# A nanobody against a bacterial RelE/StbE toxin

The starting design is a nanobody that rests all three of its binding loops, the CDRs, against a bacterial mRNA interferase toxin of the RelE/StbE family.

Target sequence: MYKLDFTQNGFSSLGSLDKNVAQRILNKLKWLISNADEVRHISLRSNLAGLYKFRIGDWRVIYAIDQSRKILTVHKIGHRKDVYAD

Starting nanobody: EVQLVESGGGLVQPGGSLRLSCAASGYTKIIIREGWYRQAPGKGREFVAAINVIDNTNYADSVKGRFTISRDNSKNTVYLQMNSLRAEDTAVYYCAAALSRYGGYDYWGQGTQVTVSS

Here is the predicted structure of the unmutated complex.
């Protein structure tokens, strides 16, 4: 079972969202950590190695995974147009 | 406007239990941290317990093992379950909320009285 964590930027980007959007994202992240070993994690297209994206409607969650410690760390949450690296 | 309303205080005998509730309303951003503080007459406000948006908790040493903080997102309510109450737990209990990870709390409730007396 993975644990969910946030960087400071992750918390700041979560806190910038409308509360209903933020709660929906948190619920989907709880699903993601429960299924982290089975999910195909989608890497970012740019040179941001070690980071993945998770899609929730028009929103994207940028995260890292530490498989040895079983921690998923959210680095940023943003609108799809704002998080596109390419 | 953000409002925090505490309830569940009262008079209880030593060793008894109470559950405090803090209902939050009027906010448009998610609350990152929520907590309980208490103030006995003639003393400063003292930290009791906190919970953040990802359910990490911490407690004052004086209440560890006796008090439990929890959250019900469907009711926008944070609870403080207080067991094995002692006379020194007598205080006005305040709920507090913050929209950021660090710093002080942005919003405070009006408080609920807990009195532990035989």

Numbering runs sequentially along each chain, without an antibody scheme. Every structure and outcome here is a computer prediction, with nothing measured.

CDR1 lies against the target's helical surface around Ser16 and Lys19. CDR2 covers a hydrophobic patch formed by the toxin's Leu4, Phe6, Phe11 and Leu14, while CDR3 meets its Phe6, Gln8 and Phe11. Each variant is made from, and compared with, the best design so far.

## 1. Lys29Tyr

Lys29Tyr in CDR1 lowers predicted affinity sharply. The lysine lies against the target's Ser16 and hydrogen-bonds to its backbone, whereas the variant has no reliable binding position. A rigid ring probably cannot imitate that flexible chain and its terminal amine.

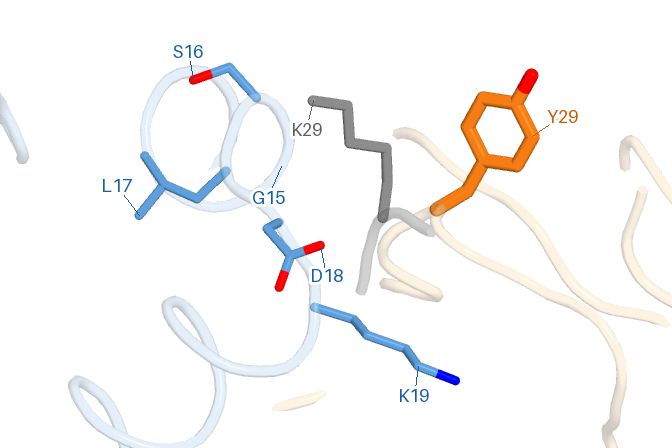
Lys29Tyr laid onto the earlier pose near target Ser16 and Lys19, with the old side chain gray, the new one orange and target residues blue. These views use one predicted model apiece and draw its polar contacts as dashes; the text follows the consensus of the predictions, so the two can differ.

## 2. Ile54Tyr + Arg101Tyr

With Ile54Tyr + Arg101Tyr, predicted affinity falls steeply. In CDR2, Ile54 nestles against the target's Leu4, Phe6 and Phe11; in CDR3, Arg101 touches Phe11 and bonds to the Phe6 backbone. The variant cannot be placed with confidence, and either replacement could be responsible.

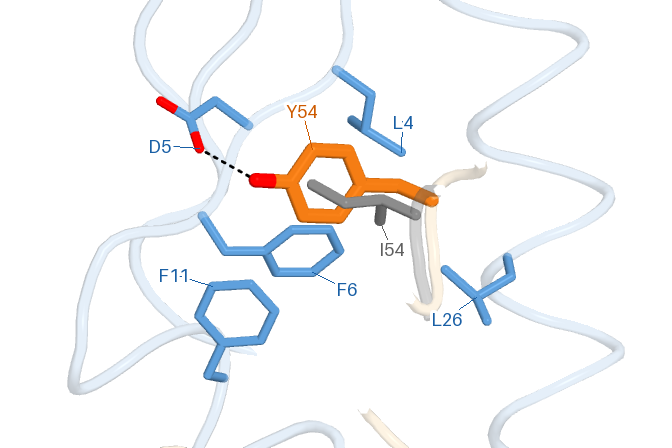
Ile54Tyr beside target Leu4, Phe6 and Phe11.

## 3. Ile30Met + Asp55Trp

Ile30Met + Asp55Trp is expected to hurt binding. Ile30 in CDR1 rests on the target's Leu14 and Ala22, while Asp55 in CDR2 only grazes the target's Lys30. No dependable arrangement emerges to show whether the flexible methionine or the bulky tryptophan is at fault.

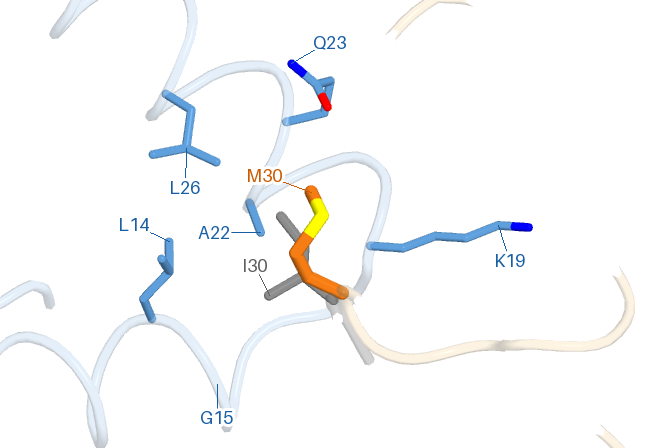
Ile30Met near target Leu14 and Ala22.

## 4. Ile30Phe

Ile30Phe brings a large fall in predicted affinity and leaves the binding position uncertain. Both side chains are hydrophobic, so the space by the target's Leu14 and Ala22 seems to select for shape, favoring compact isoleucine over a broad ring.

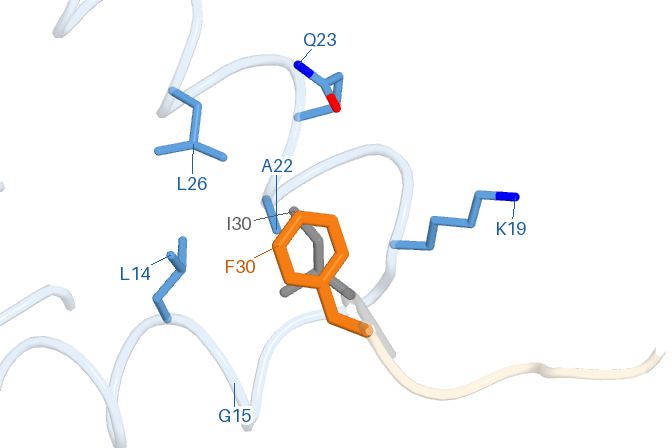
Ile30Phe near target Leu14, Ala22 and Leu26.

## 5. Arg101Thr

Arg101Thr raises predicted affinity and is carried forward. Threonine gives up the hydrogen bond to the target's Phe6 backbone but stays against Phe11, and the nanobody's Ile54 gains contact with target Asp5. Removing a long, charged side chain may let the loops settle better on this hydrophobic patch.

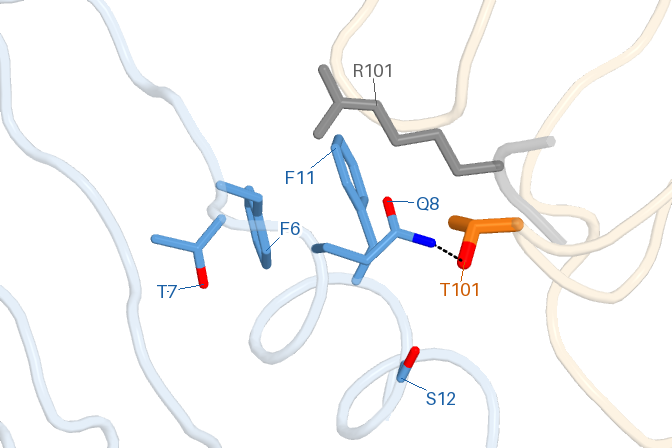
Arg101Thr beside target Phe6, Gln8 and Phe11.

## 6. Thr28Val + Leu99Ile

Predicted affinity falls with Thr28Val + Leu99Ile. Position 28 in CDR1 keeps its hydrogen bond to the target's Lys19, which joins backbone to backbone. In CDR3, Leu99 has no steady contact and isoleucine merely brushes target Gly15. The nanobody's Thr101 loses its packing against Phe11, which may explain the decline.

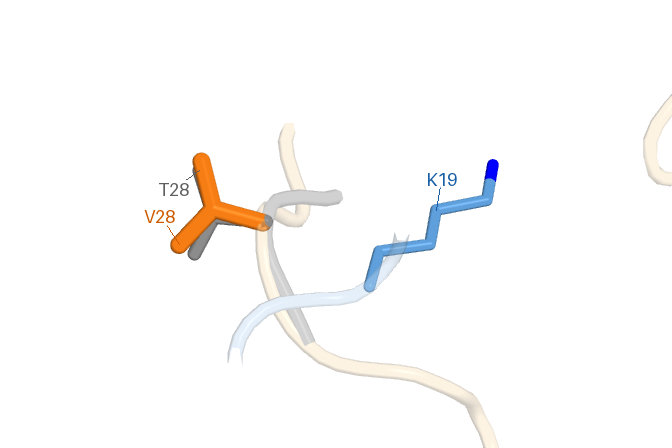
Thr28Val beside target Lys19.

## 7. Lys29Ser + Ile54Val

Lys29Ser + Ile54Val is expected to hurt binding badly. Both replacements shorten a side chain: Lys29, here only lightly touching the target around Ser16, and Ile54, which covers Leu4, Asp5, Phe6 and Phe11. The variant finds no convincing seat, and the two effects cannot be separated here.

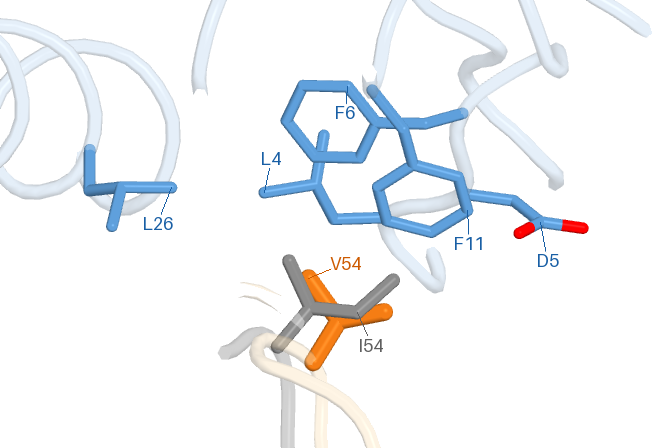
Ile54Val near target Leu4, Asp5, Phe6 and Phe11.

## 8. Ile32Leu

Ile32Leu in CDR1 is expected to help, and it is kept. In the best design so far, isoleucine only skims the target's Phe11, Leu14 and Gly15; leucine packs against Gly15. Glycine leaves an open spot on the helix, which leucine, branching farther from its backbone, may reach more easily.

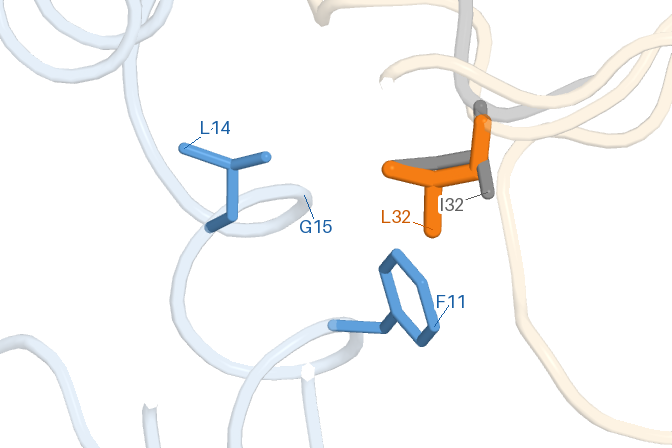
Ile32Leu beside target Phe11, Leu14 and Gly15.

## 9. Tyr27Trp + Leu32Val

Tyr27Trp + Leu32Val lowers predicted affinity. In CDR1, Tyr27 lies along the target's Lys19 and makes a backbone hydrogen bond with it, while tryptophan scarcely touches it. Valine loses leucine's close fit against Gly15, and the nanobody's Thr101 loses a hydrogen bond to target Ser12. Any of these could contribute.

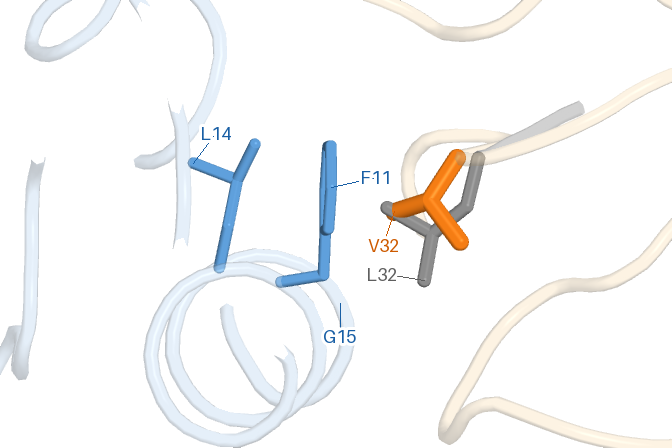
Leu32Val beside target Phe11, Leu14 and Gly15.

## 10. Lys29Leu

Predicted affinity plunges with Lys29Leu. Leucine cannot make lysine's side-chain hydrogen bond to the target's Ser16 backbone. The nanobody docks differently, leaving Leu29 loosely near the target's Gln23, Asn27 and Lys30. Lysine thus appears to help fix the binding orientation.

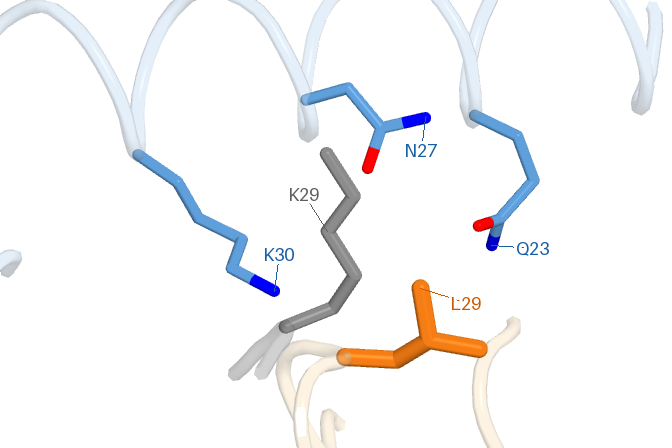
Lys29Leu near target Gln23, Asn27 and Lys30, with the old binder laid onto the new pose.

## 11. Tyr27Phe + Tyr102Glu

With Tyr27Phe + Tyr102Glu, predicted affinity rises, and both replacements are carried forward. Phe27 gives up tyrosine's packing and hydrogen bond with the target's Lys19, but framework residue Asn76 now bonds to that lysine. In CDR3, Glu102 grazes target Gln8 just as tyrosine does. Thr101's bond to target Ser12 is lost. This variant alone cannot apportion the gain.

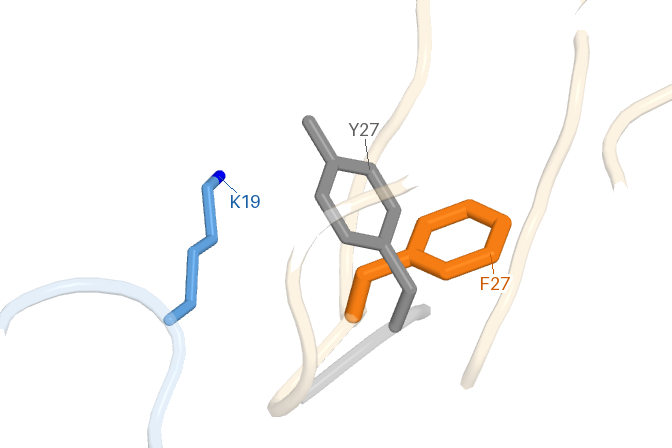
Tyr27Phe beside target Lys19.

## 12. Phe27Tyr

Phe27Tyr is expected to hurt. Restoring the hydroxyl brings back the packing and backbone hydrogen bond with the target's Lys19, and Thr101 packs against target Gln8, but the Asn76 bond disappears. This reversal isolates a benefit of phenylalanine, perhaps because it leaves Lys19 available to the framework.

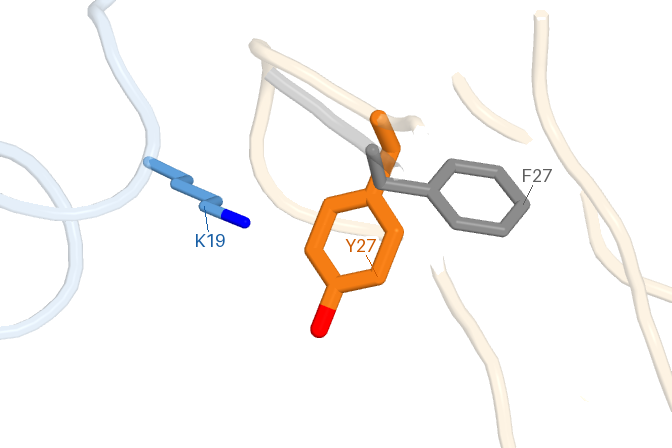
Phe27Tyr beside target Lys19.

## 13. Thr101Tyr

Thr101Tyr leaves predicted affinity essentially unchanged, so threonine stays. Tyrosine trades a hydrogen bond to the target's Gln8 for packing against it and still touches Phe11. Bulk is evidently tolerated here, which points to Tyr54 as the likelier problem in variant 2, although the background differs.

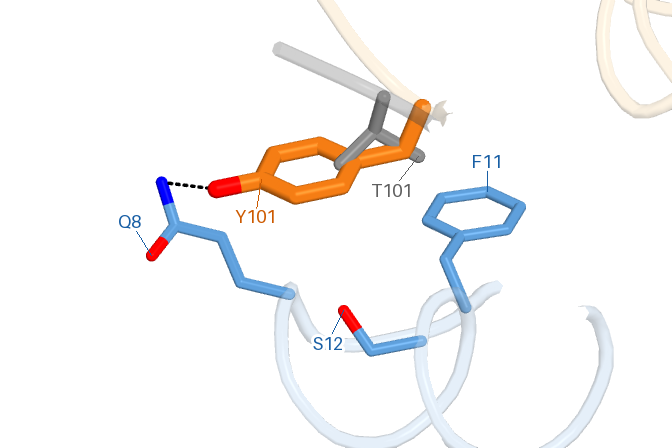
Thr101Tyr beside target Gln8, Phe11 and Ser12.

## 14. Ile54Val

Predicted affinity falls with Ile54Val. One carbon shorter, valine still meets the target's Leu4 and Phe6 but loses Asp5 and Phe11. The nanobody's Leu32 picks up contact with Phe11, apparently too little to compensate for the underfilled patch.

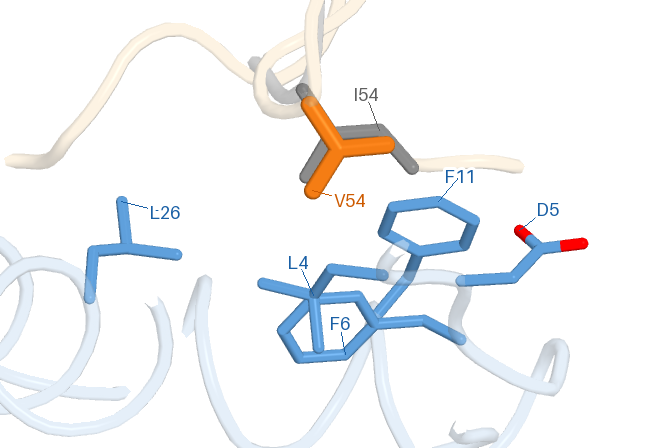
Ile54Val among target Leu4, Asp5, Phe6 and Phe11.

## 15. Ile54Gln

Ile54Gln lowers predicted affinity. Glutamine hydrogen-bonds to the target's Leu4 backbone and still lies against Phe6 and Phe11, and the nanobody's Ile30 gains target Leu26. However, Leu32 loses its packing on Gly15, and Val53 its packing on Phe11. One hydrogen bond seems poor payment for putting an amide on a hydrophobic surface.

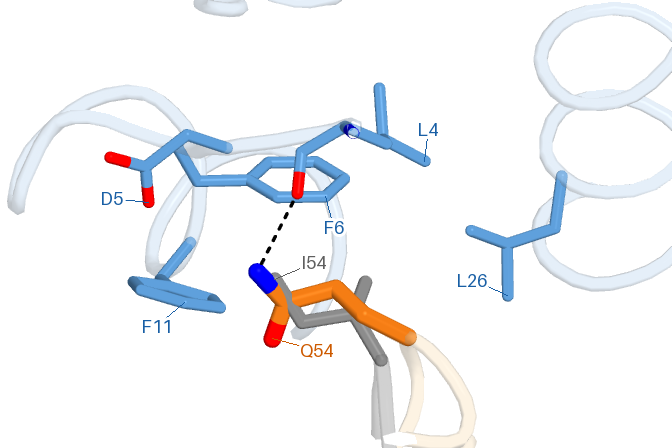
Ile54Gln among target Leu4, Phe6 and Phe11.

## 16. Glu102Ile

Glu102Ile makes no appreciable difference to predicted affinity, and glutamate remains. Isoleucine packs against the target's Gln8, which glutamate hardly reaches. Neither that contact nor the negative charge seems decisive here.

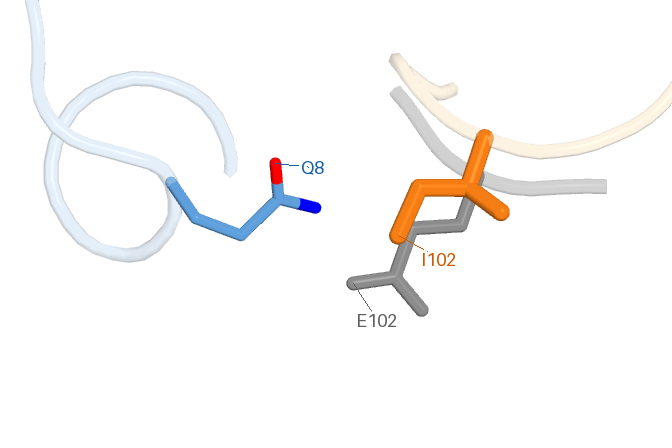
Glu102Ile beside target Gln8.

## 17. Phe27Tyr + Thr101Tyr

Phe27Tyr + Thr101Tyr is expected to hurt binding. Tyr101 rests on the target's Gln8 and Phe11. Tyr27 again engages target Lys19, now joined by Ile30, and the Asn76 bond again vanishes. Since Tyr101 alone is neutral and Tyr27 alone unfavorable, position 27 probably accounts for the fall.

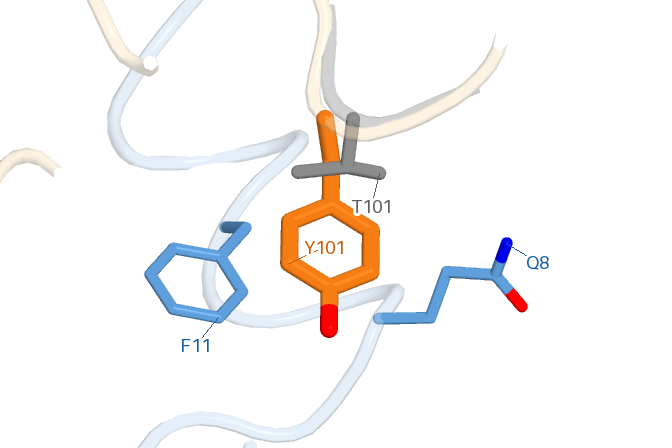
Thr101Tyr beside target Gln8 and Phe11.

## 18. Val53Pro + Ile54Val

Val53Pro + Ile54Val in CDR2 reduces predicted affinity. Proline preserves valine's contacts with the target's Phe11 and Leu14, while Val54 again loses Asp5 and Phe11. Ile54Val is unfavorable by itself, so proline fails to rescue it, but its own effect remains unknown.

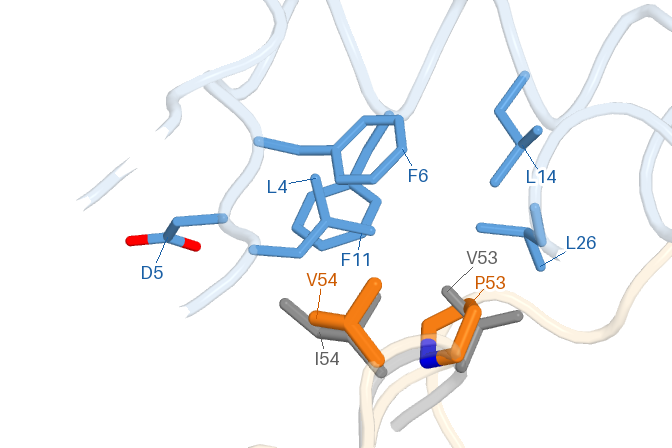
Val53Pro + Ile54Val near target Leu4, Phe6, Phe11 and Leu14.

## The final design

The best design overall is variant 11, carrying Tyr27Phe + Ile32Leu + Arg101Thr + Tyr102Glu. Its predicted affinity is far above that of the start, with moderate confidence in the modelled interface.

Final nanobody: EVQLVESGGGLVQPGGSLRLSCAASGFTKIILREGWYRQAPGKGREFVAAINVIDNTNYADSVKGRFTISRDNSKNTVYLQMNSLRAEDTAVYYCAAALSTEGGYDYWGQGTQVTVSS

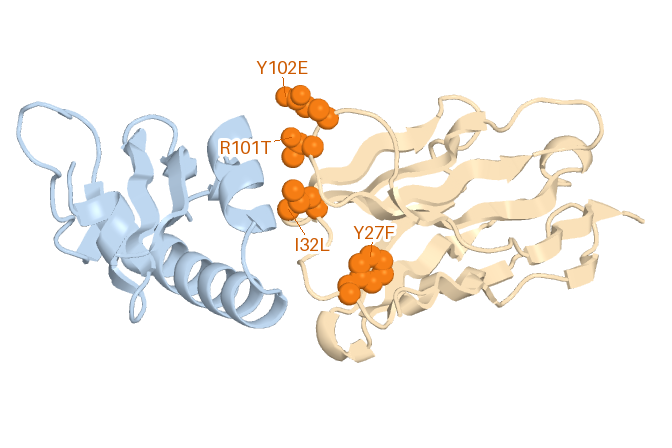
The final complex, with the target pale blue, the nanobody pale orange and the side chains that differ from the start as orange spheres.

## What this target wants

The predictions favor closely fitted aliphatic side chains on the toxin's hydrophobic face: Ile54 over Leu4, Phe6 and Phe11, Val53 against Phe11 and Leu14, Leu32 on Gly15, and Ile30 by Ala22. They disfavor a shorter or polar residue at nanobody position 54, an aromatic ring at 30, and probably one at 54.

Among the polar contacts, they favor keeping Lys29 on the target's Ser16 backbone, since every variant that replaces it fares much worse. Target Lys19 is held by the backbone of Thr28 and by Asn76, an arrangement favored by phenylalanine rather than tyrosine at 27.

CDR3 is more permissive. The predictions favor uncharged threonine or tyrosine over arginine at 101, next to the target's Gln8 and Phe11, and accept either glutamate or isoleucine at 102. An added contact or hydrogen bond is not enough to raise predicted affinity; what it displaces matters too.